# A Nanobody Against the Nickel Chaperone HypA

HypA is a metallochaperone that helps deliver nickel to maturing hydrogenases. The target here was HypA from a Rhodospirillaceae bacterium, or possibly one domain of it. The site consisted mainly of a helix and the loop and strand that follow it.

Target sequence: MHEVSLCESILKILEKKAQEDGFSQVVKVQLTVGEYSGACQESMAFCFPMVAKGTLAEGAELEFQSVEGTDLRVSKLEVG

Starting nanobody: EVQLQASGGGFVQPGGSLRLSCAASGYTSSILVIGWFRQAPGKEREFVSAISSSSGSYTYYADSVKGRFTISRDNSKNTVYLQMNSLRAEDTATYYCAPLSSAGAFYRASSYKYWGQGTQVTVSS

Binding was never measured, and every structure and outcome described here is a computed prediction. Residues are numbered sequentially along each chain, not by an antibody scheme.

In the starting model, the nanobody's Val33, Ala50, Tyr58, Tyr60 and Phe106 gathered around HypA Phe46. Serines in CDR2 met HypA Glu42, while CDR3 reached from the helix to the target's Glu58 and Leu62. Each round applied edits to the template, meaning the best nanobody so far, and was judged against it.

## Around HypA Phe46

Round 1 tried Ala50→Phe in CDR2, and the variant scored below the template. The alanine's methyl group had rested against HypA Phe46, whereas the edited nanobody could not be placed with confidence. There was probably too little room for another aromatic ring.

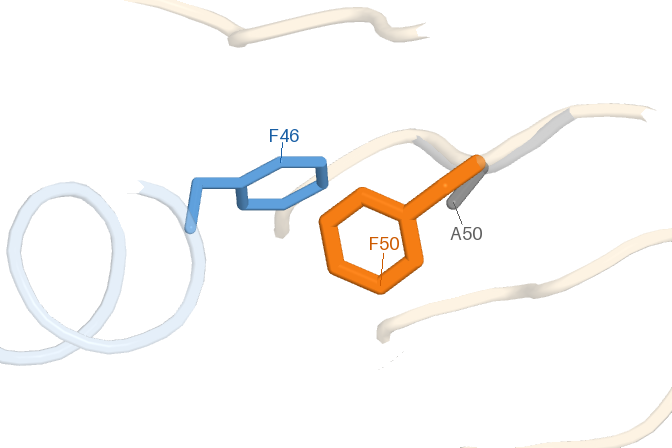
Ala50→Phe beside HypA Phe46, overlaid on the template's pose, with the old side chain gray, the new one orange and the target blue. These views use one predicted model apiece and draw its polar contacts as dashes; the text follows the consensus of the predictions, so the two can differ.

Round 2 combined Val33→Pro in CDR1 with Ala50→Gly, and the predicted effect was negative. Both original side chains had touched HypA Phe46, and no reliable complex emerged without them. Glycine removes packing surface and proline constrains the backbone, so either could have disturbed the seat for the target's ring.

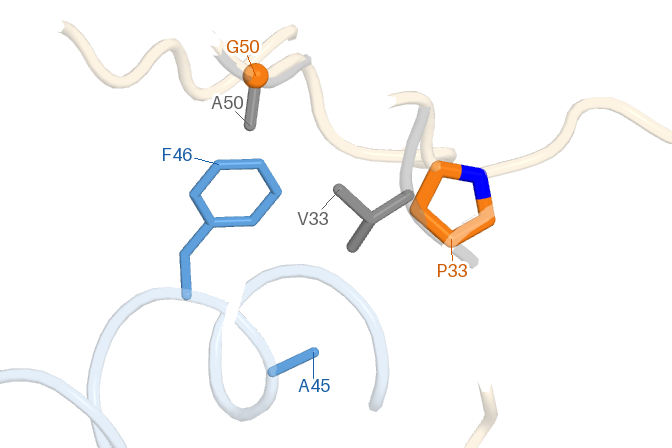
Val33→Pro and Ala50→Gly on the template's pose, with HypA Ala45 and Phe46.

In round 3, Val33→Phe with Ser52→His was predicted to destabilize the complex. Val33 had lain against HypA Phe46 and Ser52 against HypA Glu42, but the variant's position was uncertain. The two rings may have crowded the helix. The starting design remained the template.

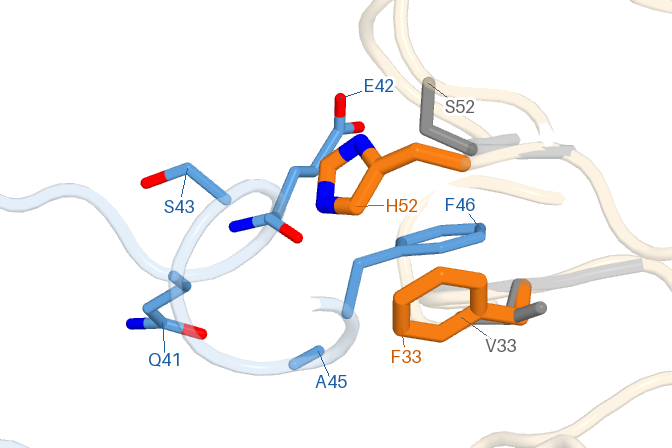
Val33→Phe and Ser52→His on the template's pose, near HypA Gln41, Glu42, Ser43, Ala45 and Phe46.

## Along the helix and onto the strand

Round 4 introduced Ser54→Lys in CDR2 and Phe106→Trp in CDR3, and the modelled interface improved. Lys54 kept a backbone hydrogen bond to HypA Glu42 but gave up the one made by the serine hydroxyl. Trp106 preserved the packing against the target's Phe46 and Pro49, extended it to Met50, and formed a hydrogen bond to the Phe46 backbone. An indole offers more surface than a phenyl ring, plus an NH donor, which plausibly helped, although neither edit was tested alone. Both entered the template.

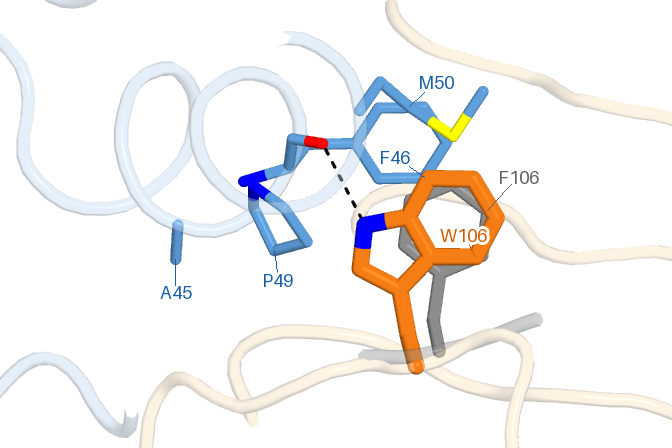
Phe106→Trp with HypA Ala45, Phe46, Pro49 and Met50.

With Ser55→Ala and Ala105→Tyr, round 5 scored far below the template. Ser55 had hydrogen-bonded to HypA Glu42 through both backbone and side chain, while Ala105 had only grazed the target's Pro49 and Gly59. No dependable arrangement was found for the variant, so the missing hydroxyl and the added bulk near the target's loop both remained possible causes.

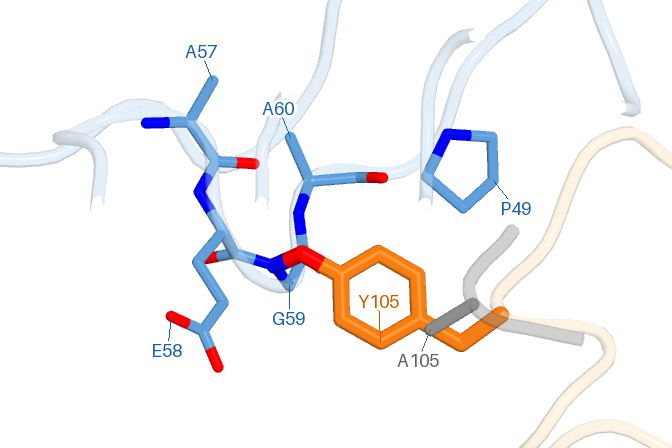
Ala105→Tyr with HypA Pro49, Ala57, Glu58, Gly59 and Ala60.

Round 6 made the single edit Gly104→Arg, which was predicted to stabilize the complex. This CDR3 glycine had brushed HypA Ala45, Pro49, Ala60 and Glu61. Arginine lay along that glutamate and formed a salt bridge with it, suggesting that a long, positive side chain suited this acidic spot on the strand. Arg104 was carried forward.

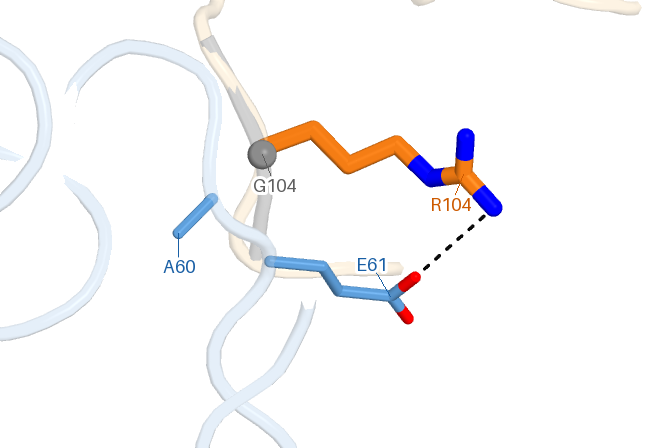
Gly104→Arg with HypA Ala60 and Glu61.

## The two ends of the helical patch

Round 7 paired the reversal Lys54→Ser with Tyr107→Phe, and the modelled interface deteriorated. Serine regained its side-chain hydrogen bond to HypA Glu42, and phenylalanine met the target's Pro49, Met50 and Lys53 just as tyrosine had. These contacts did not explain the result. The lysine's charge or the tyrosine's hydroxyl may have contributed in less direct ways, and the template kept both.

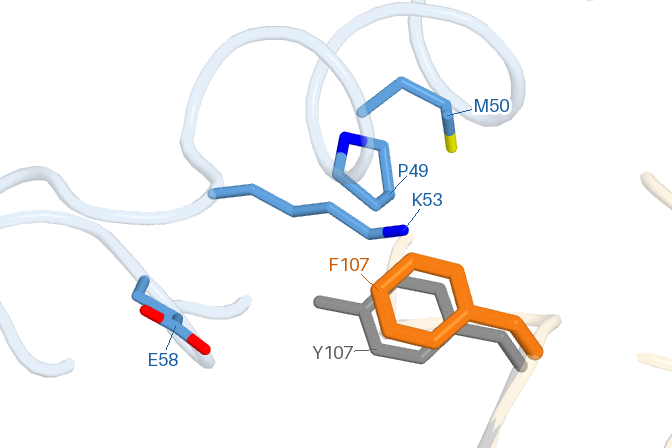
Tyr107→Phe with HypA Pro49, Met50, Lys53 and Glu58.

For Ser53→Glu and Tyr107→Ile in round 8, the predicted effect was strongly negative. The Ser53 backbone had hydrogen-bonded to HypA Glu42, and Tyr107 had covered the target's Pro49, Met50 and Lys53. The variant had no trustworthy placement. A new carboxylate might have repelled that glutamate, and branched isoleucine might have been a poor substitute for a flat ring.

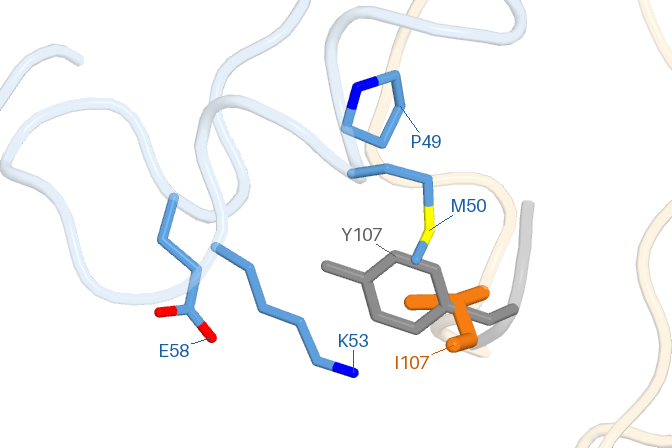
Tyr107→Ile with HypA Pro49, Met50, Lys53 and Glu58.

## The face of the helix

Leu32→Phe and Ala50→Lys, tried in round 9, were predicted to destabilize the complex severely. Leu32 in CDR1 had leaned on HypA Ala45, and Ala50 on HypA Phe46. The model gave no firm picture of their replacements. Burying a long, charged side chain beside the target's ring would likely be costly, though the larger residue at 32 could also have interfered.

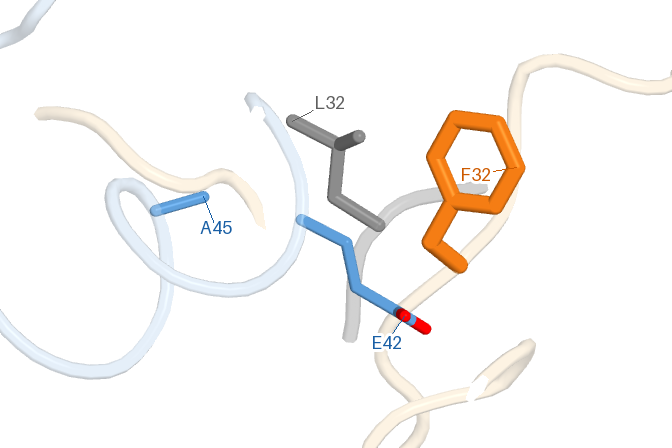
Leu32→Phe on the template's pose, with HypA Glu42 and Ala45.

Round 10 brought Ser52→Met and Ser111→Asn, and the variant scored above the template. Where Ser52 had packed against HypA Glu42 alone, methionine also reached the target's Ser43 and Phe46. Position 111 made no lasting contact in either form. Elsewhere, the nanobody's Ser55 lost its hydrogen bonds to HypA Glu42, and its Ala103 lost contact with HypA Phe64. The fit of a flexible, nonpolar chain against the helix may have outweighed those losses. Both edits were retained.

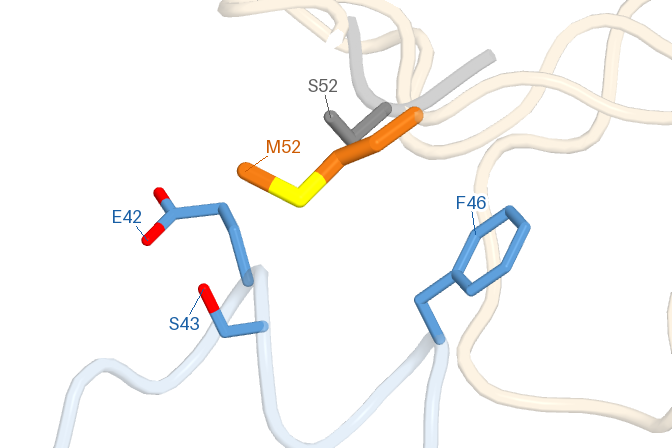
Ser52→Met with HypA Glu42, Ser43 and Phe46.

In round 11, Ala50→Phe was combined with Trp106→Tyr, and the modelled interface deteriorated sharply. Ala50 and Trp106 had both pressed on HypA Phe46, with the tryptophan also bonding to its backbone and touching the target's Pro49 and Met50. The variant could not be positioned reliably. Since phenylalanine at 50 had already been unfavorable alone, the tyrosine's share of the decline was unclear.

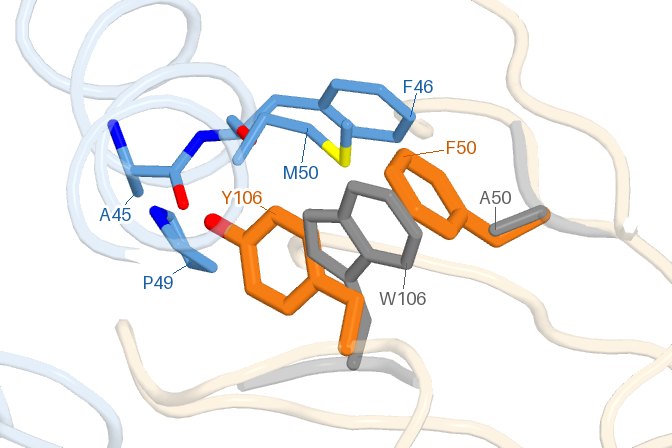
Ala50→Phe and Trp106→Tyr on the template's pose, with HypA Ala45, Phe46, Pro49 and Met50.

## The strand and the neighboring helix

Round 12 tested Gly56→Ser and Ser102→Arg, with a positive predicted effect. Neither residue at 56 engaged the target steadily. Ser102 had scarcely reached HypA Glu61, but arginine packed against it and formed a salt bridge, joining the nanobody's Arg104. Its Lys54 also gained a salt bridge to HypA Glu42. These attractions apparently offset the close approach of Arg102 to the like charge of HypA Lys28. Both edits passed into the template.

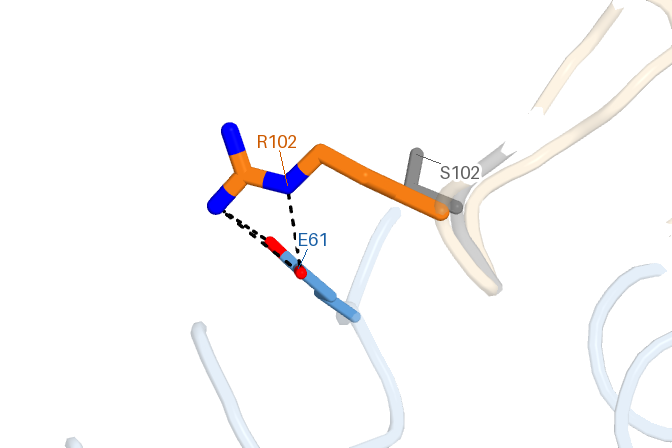
Ser102→Arg with HypA Glu61.

The round 13 variant, Ala50→Trp with Tyr107→Val, scored far below the template. Ala50 had adjoined HypA Phe46, and Tyr107 had spanned the target's Pro49, Met50 and Lys53. After the edits, the binding geometry was unresolved. Too much bulk at the first position and too little reach at the second were both reasonable explanations.

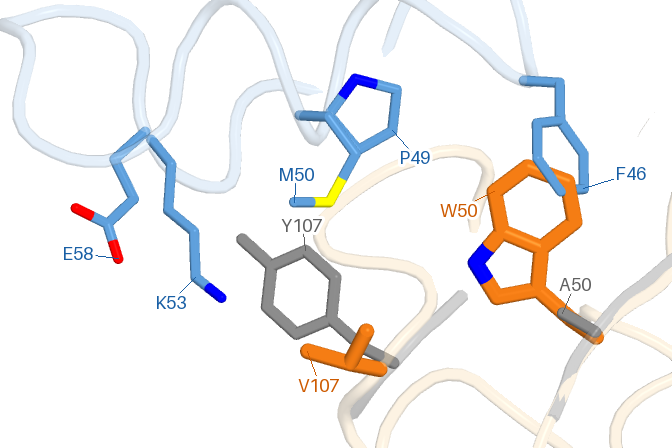
Ala50→Trp and Tyr107→Val on the template's pose, with HypA Phe46, Pro49, Met50, Lys53 and Glu58.

Round 14 joined Leu32→Trp to Arg104→Asn, a pair predicted to destabilize the complex greatly. Leu32 by then only skimmed HypA Glu42 and Ala45, whereas tryptophan packed against both and against HypA Phe64. Asn104 still touched the target's Glu61 but could not form the salt bridge, and the nanobody's Ala103 came away from HypA Ala45. The extra aromatic contact either failed to compensate for the lost charge or was itself disruptive.

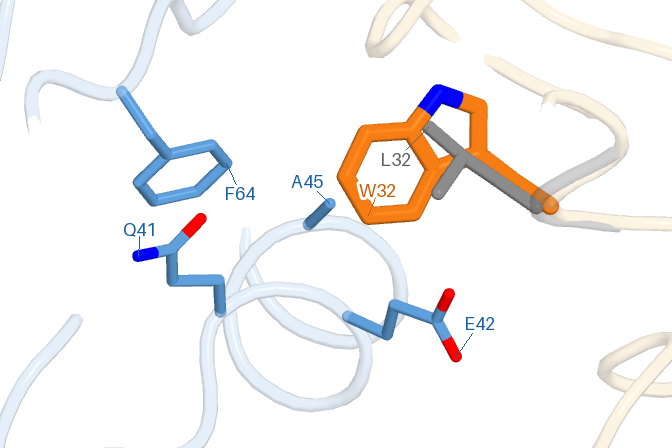
Leu32→Trp with HypA Gln41, Glu42, Ala45 and Phe64.

## The base of CDR2

After Ala50→Val and Met52→Trp in round 15, the modelled interface deteriorated markedly. Valine did not maintain alanine's contact with HypA Phe46. Trp52 still met the target's Glu42 and Phe46, but touched Ala45 instead of Ser43. The nanobody's Tyr58 and Tyr107 gained hydrogen bonds to HypA Ser43 and the Pro49 backbone, respectively. However, its Val33 left HypA Phe46, Tyr58 left HypA Cys47, and Lys54 lost its salt bridge. The larger side chains seemed to have shifted the fit around the helix.

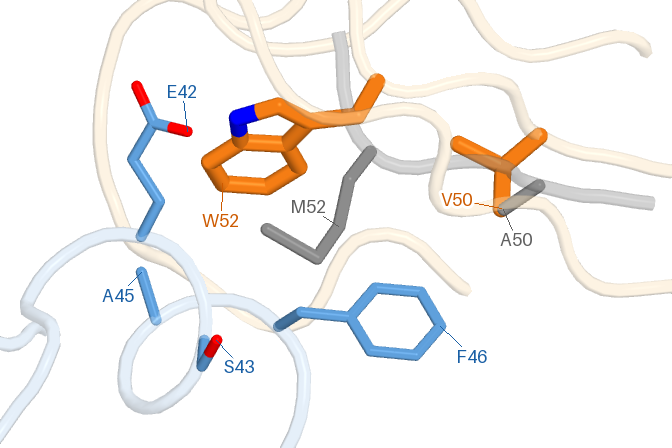
Ala50→Val and Met52→Trp with HypA Glu42, Ser43, Ala45 and Phe46.

Ile51→Thr, the only edit in round 16, scored about level with the template and was not adopted. Both residues made only marginal contact with HypA Phe46, which may explain why a smaller, more polar side chain mattered so little.

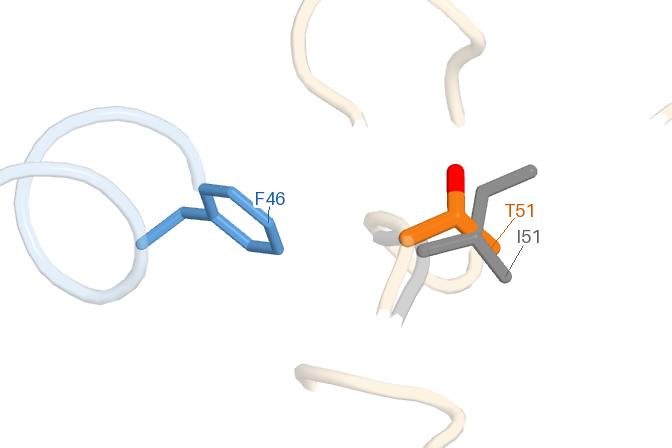
Ile51→Thr with HypA Phe46.

## The acidic edges

Round 17 made the edits Arg102→Tyr and Ala105→Asn, and the predicted effect was large and negative. Tyrosine had no steady hold on the target, giving up arginine's packing and salt bridge with HypA Glu61. Asn105 kept alanine's glancing contact with HypA Pro49 and added equally faint ones with the target's Glu58 and Gly59. The nanobody's Tyr107 gained a hydrogen bond to HypA Glu58. The lost charge pair was a likely cause, but enlarging position 105 could also have contributed.

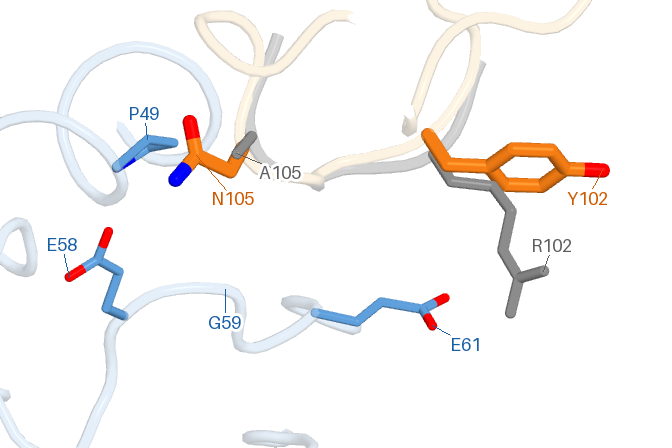
Arg102→Tyr and Ala105→Asn with HypA Pro49, Glu58, Gly59 and Glu61.

In round 18, Met52→Gly with Arg104→Gly scored far below the template. Methionine's packing on the helix dwindled to light contact with HypA Glu42 and Phe46. Gly104 lost the salt bridge to HypA Glu61 and merely grazed the target's Ala45, Pro49 and Ala60. The nanobody's Lys54 and Ser55 recovered backbone hydrogen bonds to HypA Glu42, but the Lys54 salt bridge disappeared, as did a hydrogen bond from Tyr58 to HypA Glu3. Backbone bonds apparently could not replace the two long side chains.

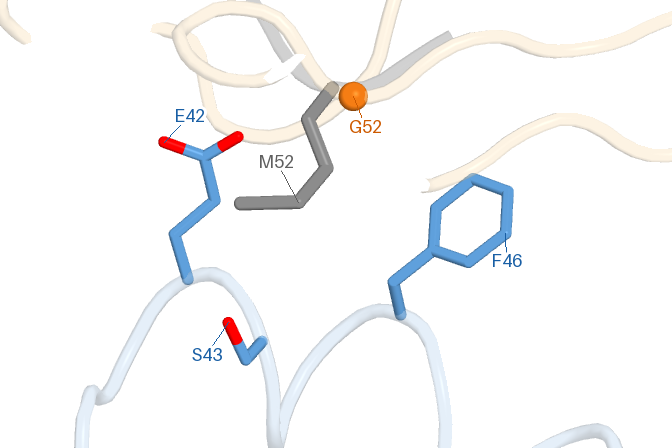
Met52→Gly with HypA Glu42, Ser43 and Phe46.

## The interface as a whole

The best design was the template established in round 12. It carried Ser52→Met, Ser54→Lys, Gly56→Ser, Ser102→Arg, Gly104→Arg, Phe106→Trp and Ser111→Asn. It scored far above the starting nanobody, and its interface was predicted with confidence.

Final nanobody: EVQLQASGGGFVQPGGSLRLSCAASGYTSSILVIGWFRQAPGKEREFVSAIMSKSSSYTYYADSVKGRFTISRDNSKNTVYLQMNSLRAEDTATYYCAPLSRARAWYRASNYKYWGQGTQVTVSS

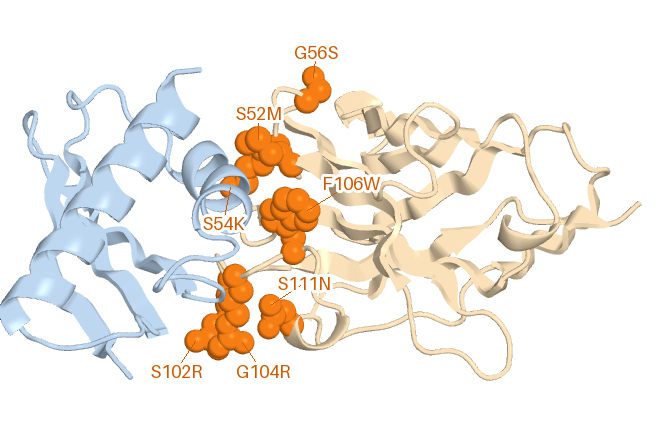
The whole final complex, with HypA pale blue, the nanobody pale orange and the side chains that differ from the start as orange spheres.

The predictions favored a binder that enclosed HypA Phe46 in a close-fitting, largely nonpolar pocket. On the nanobody, this meant compact Val33 and Ala50, flexible Met52, and aromatic Tyr58, Tyr60 and Trp106, the last also donating a hydrogen bond to the target's backbone. Tyr107 continued the packing over HypA Pro49, Met50 and Lys53, while the small Ala103 formed a backbone-to-backbone hydrogen bond with HypA Leu62.

Around that core, the models favored long, positive side chains facing the target's glutamates: Lys54 at Glu42, Arg108 at Glu58, and Arg102 and Arg104 at Glu61. Of the retained edits, only Gly104→Arg was shown to help on its own, so support for the others rested on paired edits and their contacts.

The predictions argued against bulk at nanobody position 50, where no variant replacing alanine matched the template. With the caution due to paired edits, they also disfavored larger residues at 32, 33 and 105, glycine or an aromatic ring at 52, replacement of Tyr107, an acidic residue near HypA Glu42, and removal of either arginine facing HypA Glu61.